# Tuning a nanobody against a RelE/StbE toxin

The target is a bacterial addiction module toxin of the RelE/StbE family, and the binder is a nanobody (VHH). The site combines a helical surface, neighboring strand residues and the start of the toxin's chain.

Target sequence: MDKVTKALKALNEYERKVAKLILEKIIRKDFSNLDIKKLKSREDIFRIRKGKIRIIYRIDKKGEVFILTIERRSDKTYKGL

Starting nanobody: QVQLVQSGGGLVQAGGSLRLSCAASVRIDDIFTMGWYRQAPGKQRELVADILDSGNIKYADSGKGRFTISRDNAKNTVYLQMNRLKPEDTAVYYCHAQRIGYRLVHAWGQGTQVTVSS

In silico complex, binder last:
């Protein structure tokens, strides 16, 4: 099972709907009304947040999207360091 | 692996109608989008319409108001109803799907010719 598919299944129903809405906006390149930040000054890696859901993704020079992580904020592994 | 099998298409007079069908030949649990693209000779492949897992639909301007996309989840099938066809709609039409995953993997149907005579 793909790691992104695993991450989606680990979310509850509400969280999964939120994650899928974020993914839809990424695919449509519709970034209005989204909390987006570049990750550690990388020009090609971004973080989107909505509620408890955080998605990290990369867009290459050709515009192809790669989903790196999907996680909820309650995960202890996220450090603001 | 997703395989997309297309049906429909053919030759029709201007003002006529055609319905295209595309079935996934294997079960697709995590299909994120399904839709239709077209390519005329010497031109780039362009979106015609797609439908997302949420049910959100997008139409390209070229077919807006004339084309209707729909999806039958029980049959893993997407349809494109094309009405009031114009010679400019002549192209090879491709079914397209994207799955959710680390890479948003694309799958394409084999293509079907639509020819609209004036």
């Amino acid at each position: 099972m793909d790691k992104v598919t695993k991450a989606l299944k680990a979310l509850n129903e509400y969280e999964r709907k939120v994650a899928k809405l974020i993914l839809e906006k990424i695919i449509r390149k519709d970034f209005s009304n989204l909390d987006i930040k570049k990750l550690k000054s990388r020009e090609d890696i971004f973080r989107i947040r909505k509620g408890k859901i955080r998605i990290i993704y990369r867009i290459d020079k050709k515009g192809e999207v790669f989903i790196l992580t999907i996680e909820r904020r309650s995960d202890k592994t996220y450090k603001g360091l | 692996q997703v395989q997309l099998v297309q049906s429909g298409g053919g030759l029709v007079q201007a003002g006529g109608s055609l319905r295209l069908s595309c079935a996934a030949s294997v079960r697709i649990d995590d299909i994120f989008t399904m839709g239709w693209y077209r390519q005329a000779p010497g031109k780039q492949r362009e979106l015609v319409a797609d439908i997302l897992d949420s049910g959100n639909i997008k139409y390209a301007d070229s077919g807006k108001g004339r084309f209707t996309i729909s999806r039958d989840n029980a049959k893993n099938t997407v349809y494109l109803q094309m009405n009031r066809l114009k010679p400019e709609d002549t192209a090879v039409y491709y079914c397209h799907a994207q799955r959710i995953g680390y890479r948003l993997v694309h799958a394409w149907g084999q293509g079907t010719q639509v020819t609209v005579s004036s």

Numbering runs sequentially along each chain and follows no antibody scheme. All structures and binding changes here are computed, with each variant's interface scored by a structure prediction model and nothing measured. Every swap is made in the nanobody, and each variant is built on and compared with the current lead, initially the starting design.

## 1. Positions 33 and 53

Problem: What does T33->L + D53->P, spanning CDR1 and CDR2, do to the starting design?

Solution: The variant is a better predicted binder and becomes the current lead. T33 has no consistent contact, whereas leucine rests against target I27, a natural hydrophobic partner. Proline gives up D53's salt bridge to target K20 and only grazes target E24.

Nearby, the binder's F32 leaves target L23, E24 and I27, while its I31 settles onto L23. Binder S54 gains a backbone hydrogen bond to target E24, and binder R99 a salt bridge to target D2. With so much shifting together, neither swap can take the credit alone.

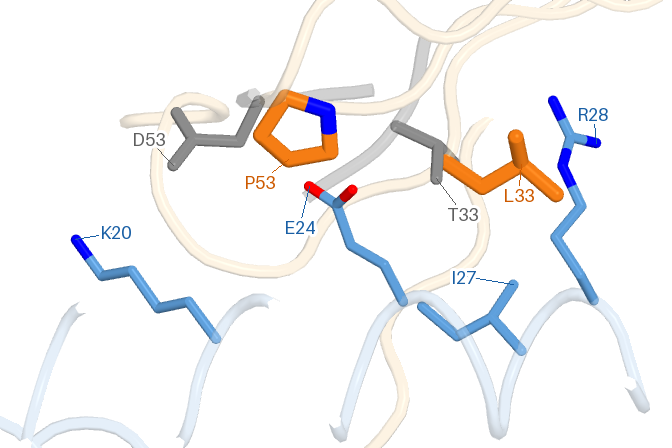
T33->L + D53->P with target K20, E24, I27 and R28, showing old side chains in gray, new ones in orange and target residues in blue. Here and below, any dashes link polar atoms that lie close in one sampled model; some don't hold up in repeat predictions, and the text doesn't count them.

## 2. Position 58

Problem: How does K58->R, in CDR2, compare with the current lead?

Solution: It scores about the same and is not kept. Lysine only brushes target R28, while arginine lies against it, and binder I100 picks up target L23. Arginines can stack their flat ends, but this also brings positive charges together, so attraction and repulsion may cancel.

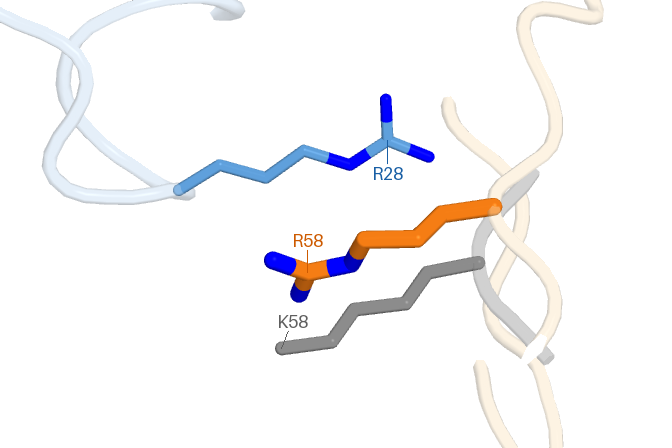
K58->R beside target R28.

## 3. Position 102

Problem: What happens with Y102->N in CDR3?

Solution: The swap is predicted to be harmless, but brings no gain, so tyrosine stays. The aromatic ring's residue touches target K3 and L68, and the smaller, polar asparagine keeps only K3. The contact with L68 appears dispensable in this setting.

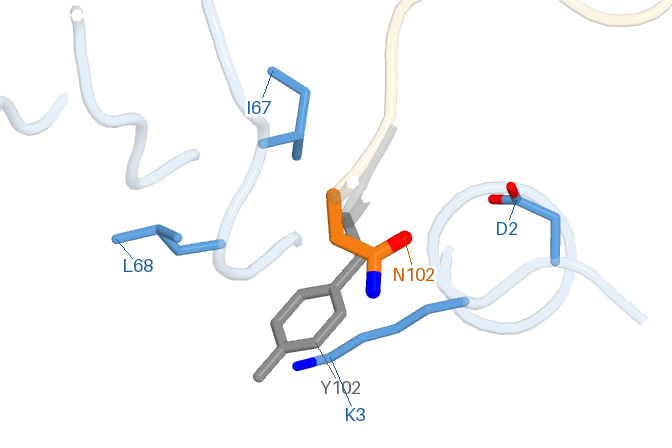
Y102->N with target D2, K3, I67 and L68.

## 4. Position 104

Problem: How does the nanobody respond to L104->P, further along CDR3?

Solution: This variant is superior by the score and takes over as the current lead. Proline sits against target E64 and F66, just as leucine does. The differences lie elsewhere: binder Y102 and R103 gain backbone hydrogen bonds to target D2, and binder I100 gains contact with target L23. Proline restricts the backbone, so it may hold CDR3 in a shape that suits the site.

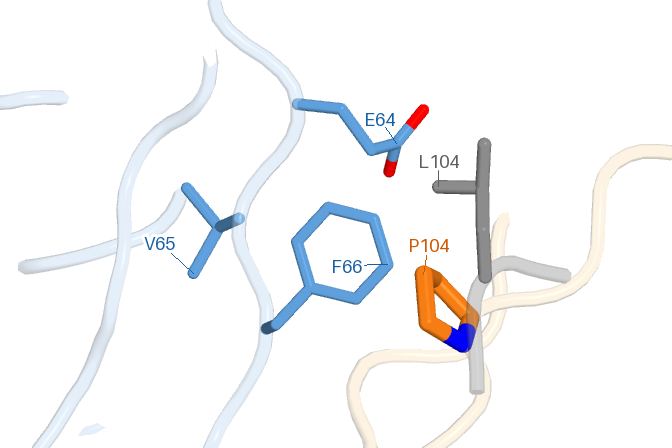
L104->P with target E64, V65 and F66.

## 5. Position 103

Problem: What is the effect of R103->N in CDR3?

Solution: Predicted binding is essentially unchanged, and R103 remains. Both arginine and asparagine make a backbone hydrogen bond to target D2. Although an arginine near an aspartate suggests charge pairing, this contact does not seem to need the positive charge.

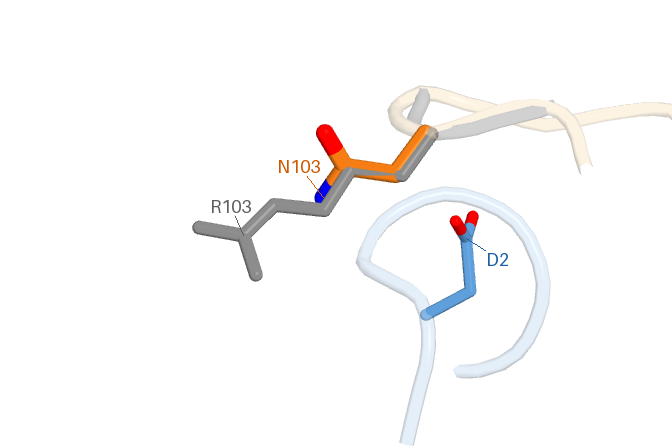
R103->N beside target D2.

## 6. Position 57

Problem: Where does I57->L, in CDR2, leave the design?

Solution: Level with the current lead by the score, so the swap is dropped. Isoleucine and leucine each just skim target R28. Moving a branch on a hydrophobic side chain at the fringe of the interface probably gives the target little to notice.

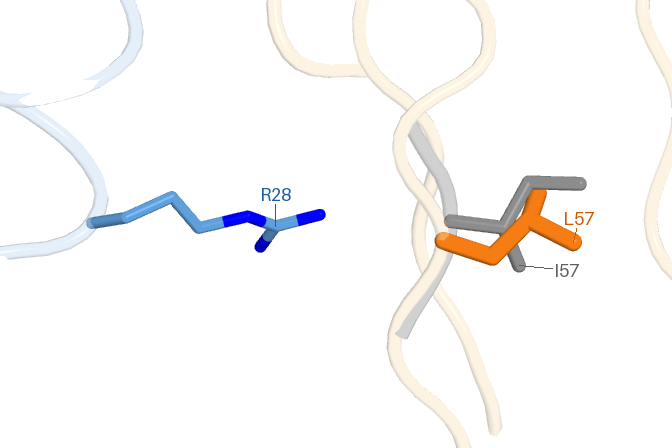
I57->L beside target R28.

## 7. Position 58

Problem: What does K58->R do in a lead that now carries P104?

Solution: This time it is predicted to be helpful, and R58 joins the current lead. As before, a glancing lysine contact becomes a closer fit against target R28, despite the like charges. Binder I100 also reaches target I26.

The local change matches variant 2, so it does not explain the different outcome. The altered CDR3 may matter, which is a reason to judge a swap in its own background.

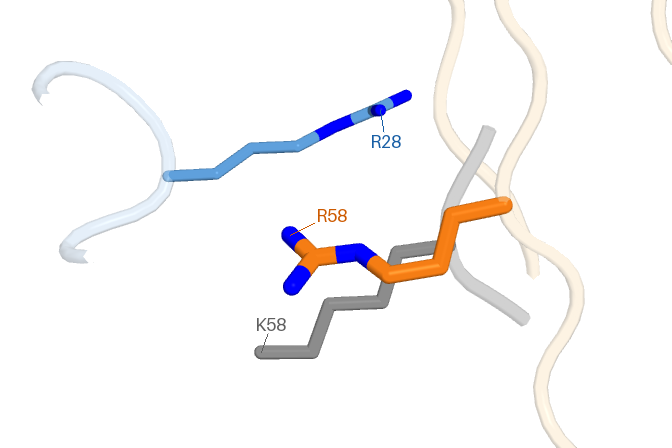
K58->R next to target R28.

## 8. Position 104

Problem: How does P104->F fare in CDR3?

Solution: It is a far poorer predicted binder, and proline stays. Phenylalanine loses proline's hold on target E64 and F66 and finds no stable replacement. Binder Y102 and R103 lose their backbone hydrogen bonds to target D2, and Y102 leaves target L68.

New contacts from binder I31 to target V4 and binder R99 to target T5 do not compensate. The bulky ring, the loss of proline's rigidity, or both may displace the loop.

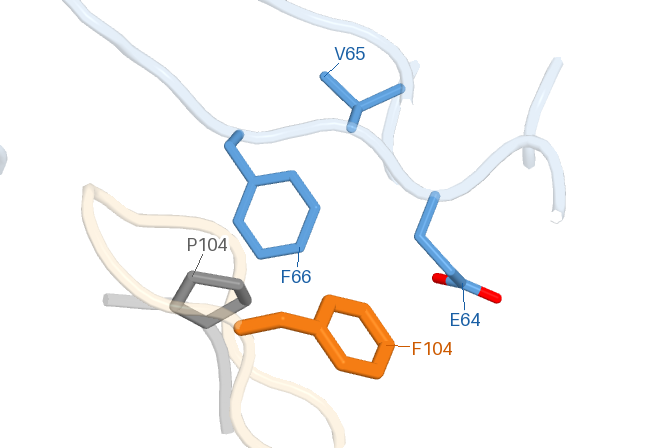
P104->F with target E64, V65 and F66.

## 9. Position 54

Problem: What follows from S54->N in CDR2?

Solution: The swap is neutral by the score and is set aside. Serine engages target E24 through side-chain and backbone hydrogen bonding. Asparagine loses the backbone interaction but still bonds to E24. Either polar side chain can donate a hydrogen bond to glutamate, which may be enough here.

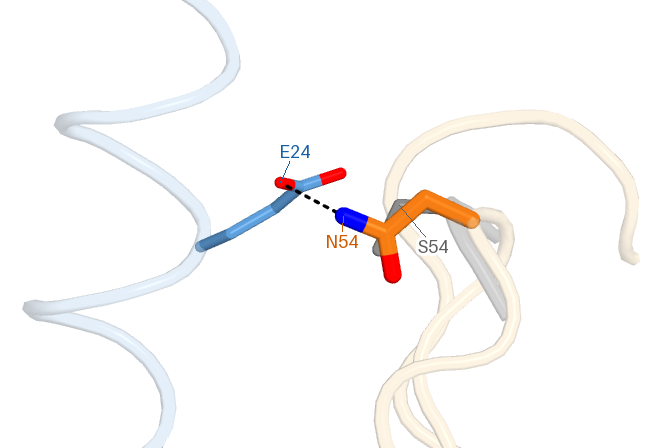
S54->N beside target E24.

## 10. Position 106

Problem: What does H106->N do near the end of CDR3?

Solution: It is predicted to be very harmful, so histidine is retained. H106 hydrogen-bonds to target E64, whereas asparagine hardly reaches that residue. The backbone bonds from binder Y102 and R103 to target D2 also disappear. Histidine's length and geometry may help anchor the loop in a way that a shorter polar group cannot.

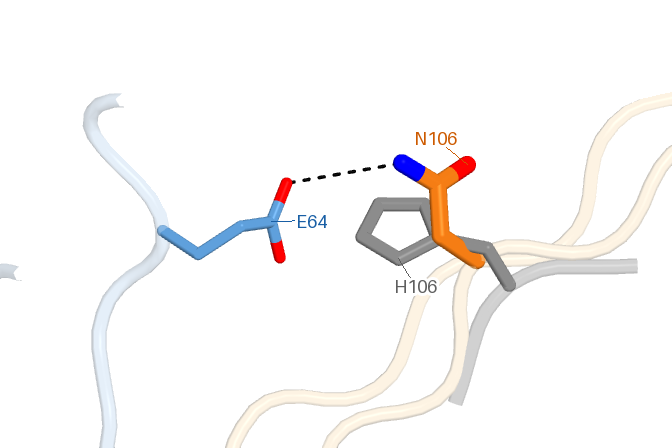
H106->N beside target E64.

## 11. Positions 30 and 56

Problem: How does D30->F + N56->G, in CDR1 and CDR2, compare?

Solution: The pair makes no real difference to predicted binding and is not adopted. D30 merely grazes target T5, while phenylalanine lies against target L8 and K20, both of which offer hydrocarbon surface. Glycine keeps the backbone hydrogen bond to target R28 but loses the one from asparagine's side chain. A gain may offset a loss, or both may be minor.

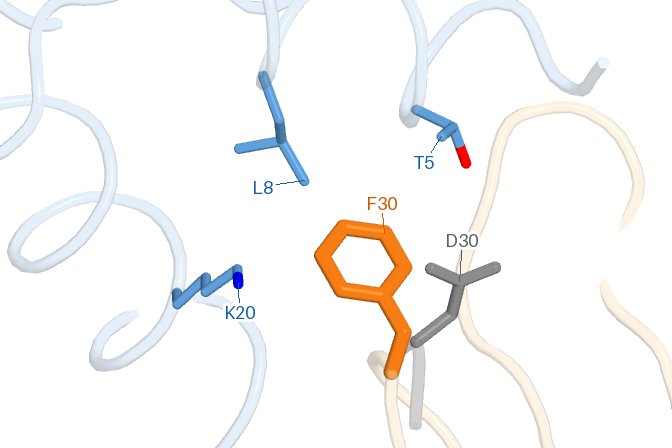
D30->F with target T5, L8 and K20.

## 12. Positions 52 and 100

Problem: What comes of L52->G + I100->E, in CDR2 and CDR3?

Solution: The variant roughly ties the current lead by the score and is not carried forward. Glycine gives up most of leucine's contact with target E24 and R28. Glutamate keeps isoleucine's contacts with target I26, I27 and I67, but loses L23 and brings a negative charge near target E64.

Binder N56 loses its side-chain bond to target R28, and binder Y102 and R103 lose their backbone bonds to target D2. Meanwhile, binder I31 gains target L8, and binder P53 gains target K20 and E24. The contacts do not readily explain the tie, though it suggests that losing the D2 bonds cannot alone account for variants 8 and 10.

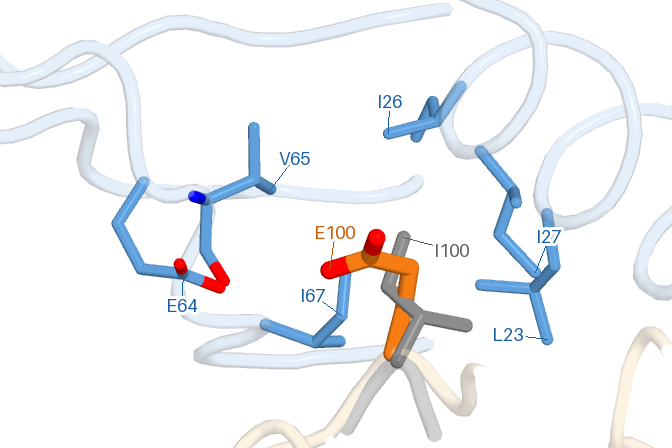
I100->E with target L23, I26, I27, E64, V65 and I67.

## 13. Positions 54 and 101

Problem: What is the result of S54->V + G101->F, in CDR2 and CDR3?

Solution: The variant is far inferior by the score and is discarded. The model cannot place it on the target with confidence, so there are no new contacts to read.

In the current lead, S54 hydrogen-bonds to target E24, and G101 pairs backbone to backbone with target I67. Valine lacks serine's hydroxyl, and phenylalanine could crowd that close backbone approach. Either swap, or both, could be responsible.

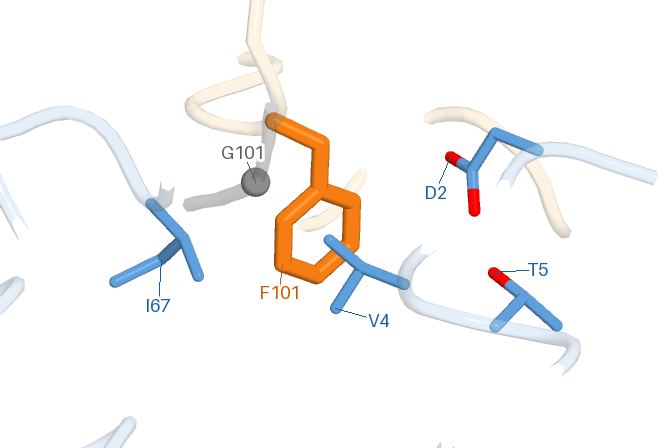
G101->F with target D2, V4, T5 and I67.

## 14. Position 56

Problem: How does N56->Y play out in CDR2?

Solution: It yields a poorer predicted binder, and asparagine stays. Tyrosine keeps the backbone hydrogen bond to target R28 but loses the side-chain bond, while binder P53 gains contact with target E24. Variants 11 and 12 lose the same bond without an overall penalty, albeit alongside other changes. Tyrosine's bulk may therefore be part of the cost.

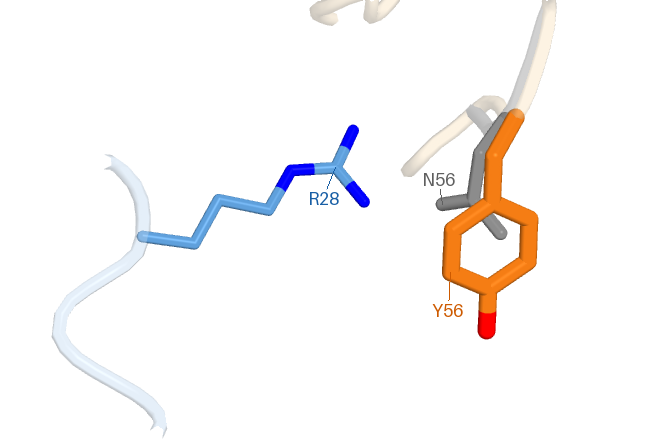
N56->Y beside target R28.

## 15. Position 104

Problem: What does P104->W do in CDR3?

Solution: Predicted binding falls sharply, and the current lead keeps its proline. Tryptophan forms no lasting contact in place of those with target E64 and F66, and the backbone bonds from binder Y102 and R103 to target D2 are lost. This echoes phenylalanine. Since leucine does keep the local contacts, large aromatic rings seem a particularly poor fit.

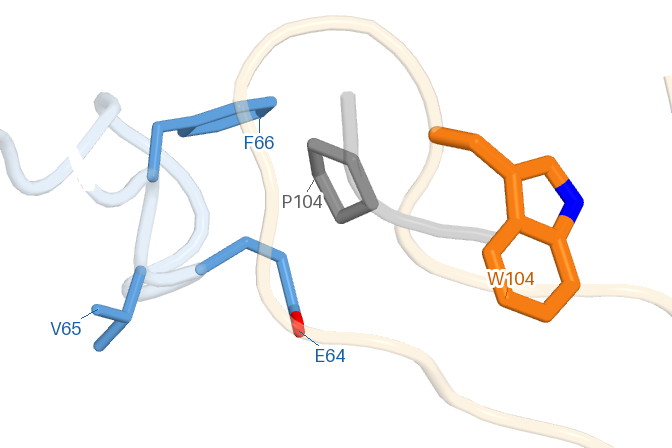
P104->W with target E64, V65 and F66.

## 16. Position 53

Problem: What changes with P53->S in CDR2?

Solution: The score hardly moves, and the swap is not kept. Serine, like proline, makes only slight contact with target E24. Neighboring binder S54 loses its backbone hydrogen bond to E24, apparently at little cost, as in variant 9.

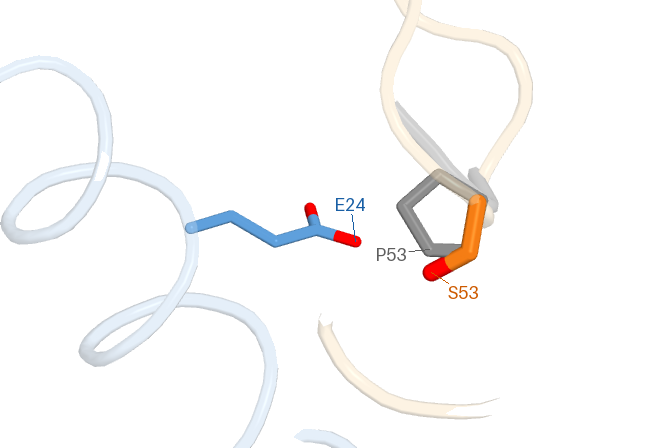
P53->S beside target E24.

## 17. Position 53

Problem: And how does P53->A compare?

Solution: This too is predicted to be harmless, without improving on the current lead, so P53 remains. Alanine loses even proline's light touch on target E24, and binder S54 again loses its backbone bond there. Proline may help position that bond, but neither seems essential.

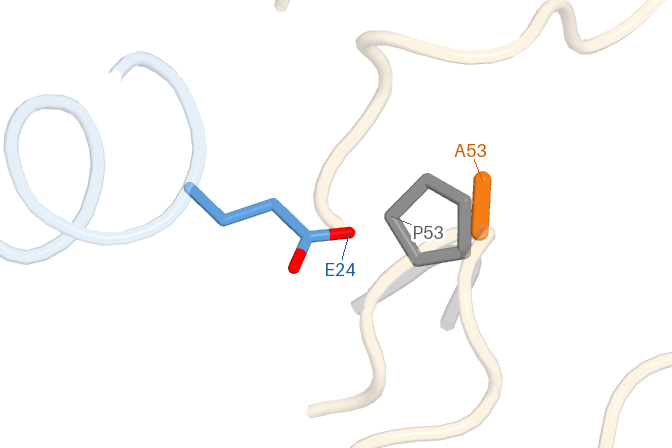
P53->A beside target E24.

## What this target wants from a binder

The best design overall is variant 7, carrying T33->L + D53->P + K58->R + L104->P. It is a far better predicted binder than the starting nanobody, and its modelled interface is confident.

Final nanobody: QVQLVQSGGGLVQAGGSLRLSCAASVRIDDIFLMGWYRQAPGKQRELVADILPSGNIRYADSGKGRFTISRDNAKNTVYLQMNRLKPEDTAVYYCHAQRIGYRPVHAWGQGTQVTVSS

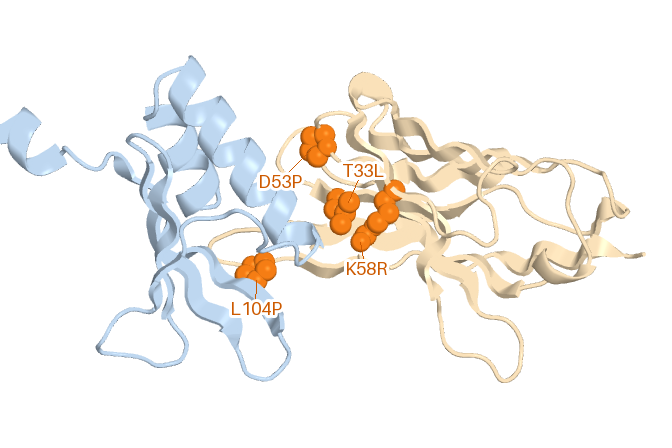
The whole final complex, with the target in pale blue, the binder in pale orange and side chains that differ from the start as orange spheres.

The predictions favor hydrophobic cover over target L23, I26 and I27, supplied by binder I31, L33 and I100, although one paired variant tolerates glutamate at 100. In CDR2, binder D50 forms a salt bridge with target R28, N56 hydrogen-bonds to it, and arginine at 58 is favored once P104 is present. Serine or asparagine at binder position 54 suits target E24.

The clearest predicted preferences lie in CDR3: a compact proline at 104 against target E64 and F66, and histidine at 106 bonding to E64. Binder G101 pairs with the backbone of target I67, while binder R99, Y102 and R103 engage target D2.

Binder positions 53, 57, 102 and 103 accept the alternatives tried on the current lead. The predictions argue against large aromatics at 104, asparagine at 106, tyrosine at 56, and the combination of valine at 54 with phenylalanine at 101.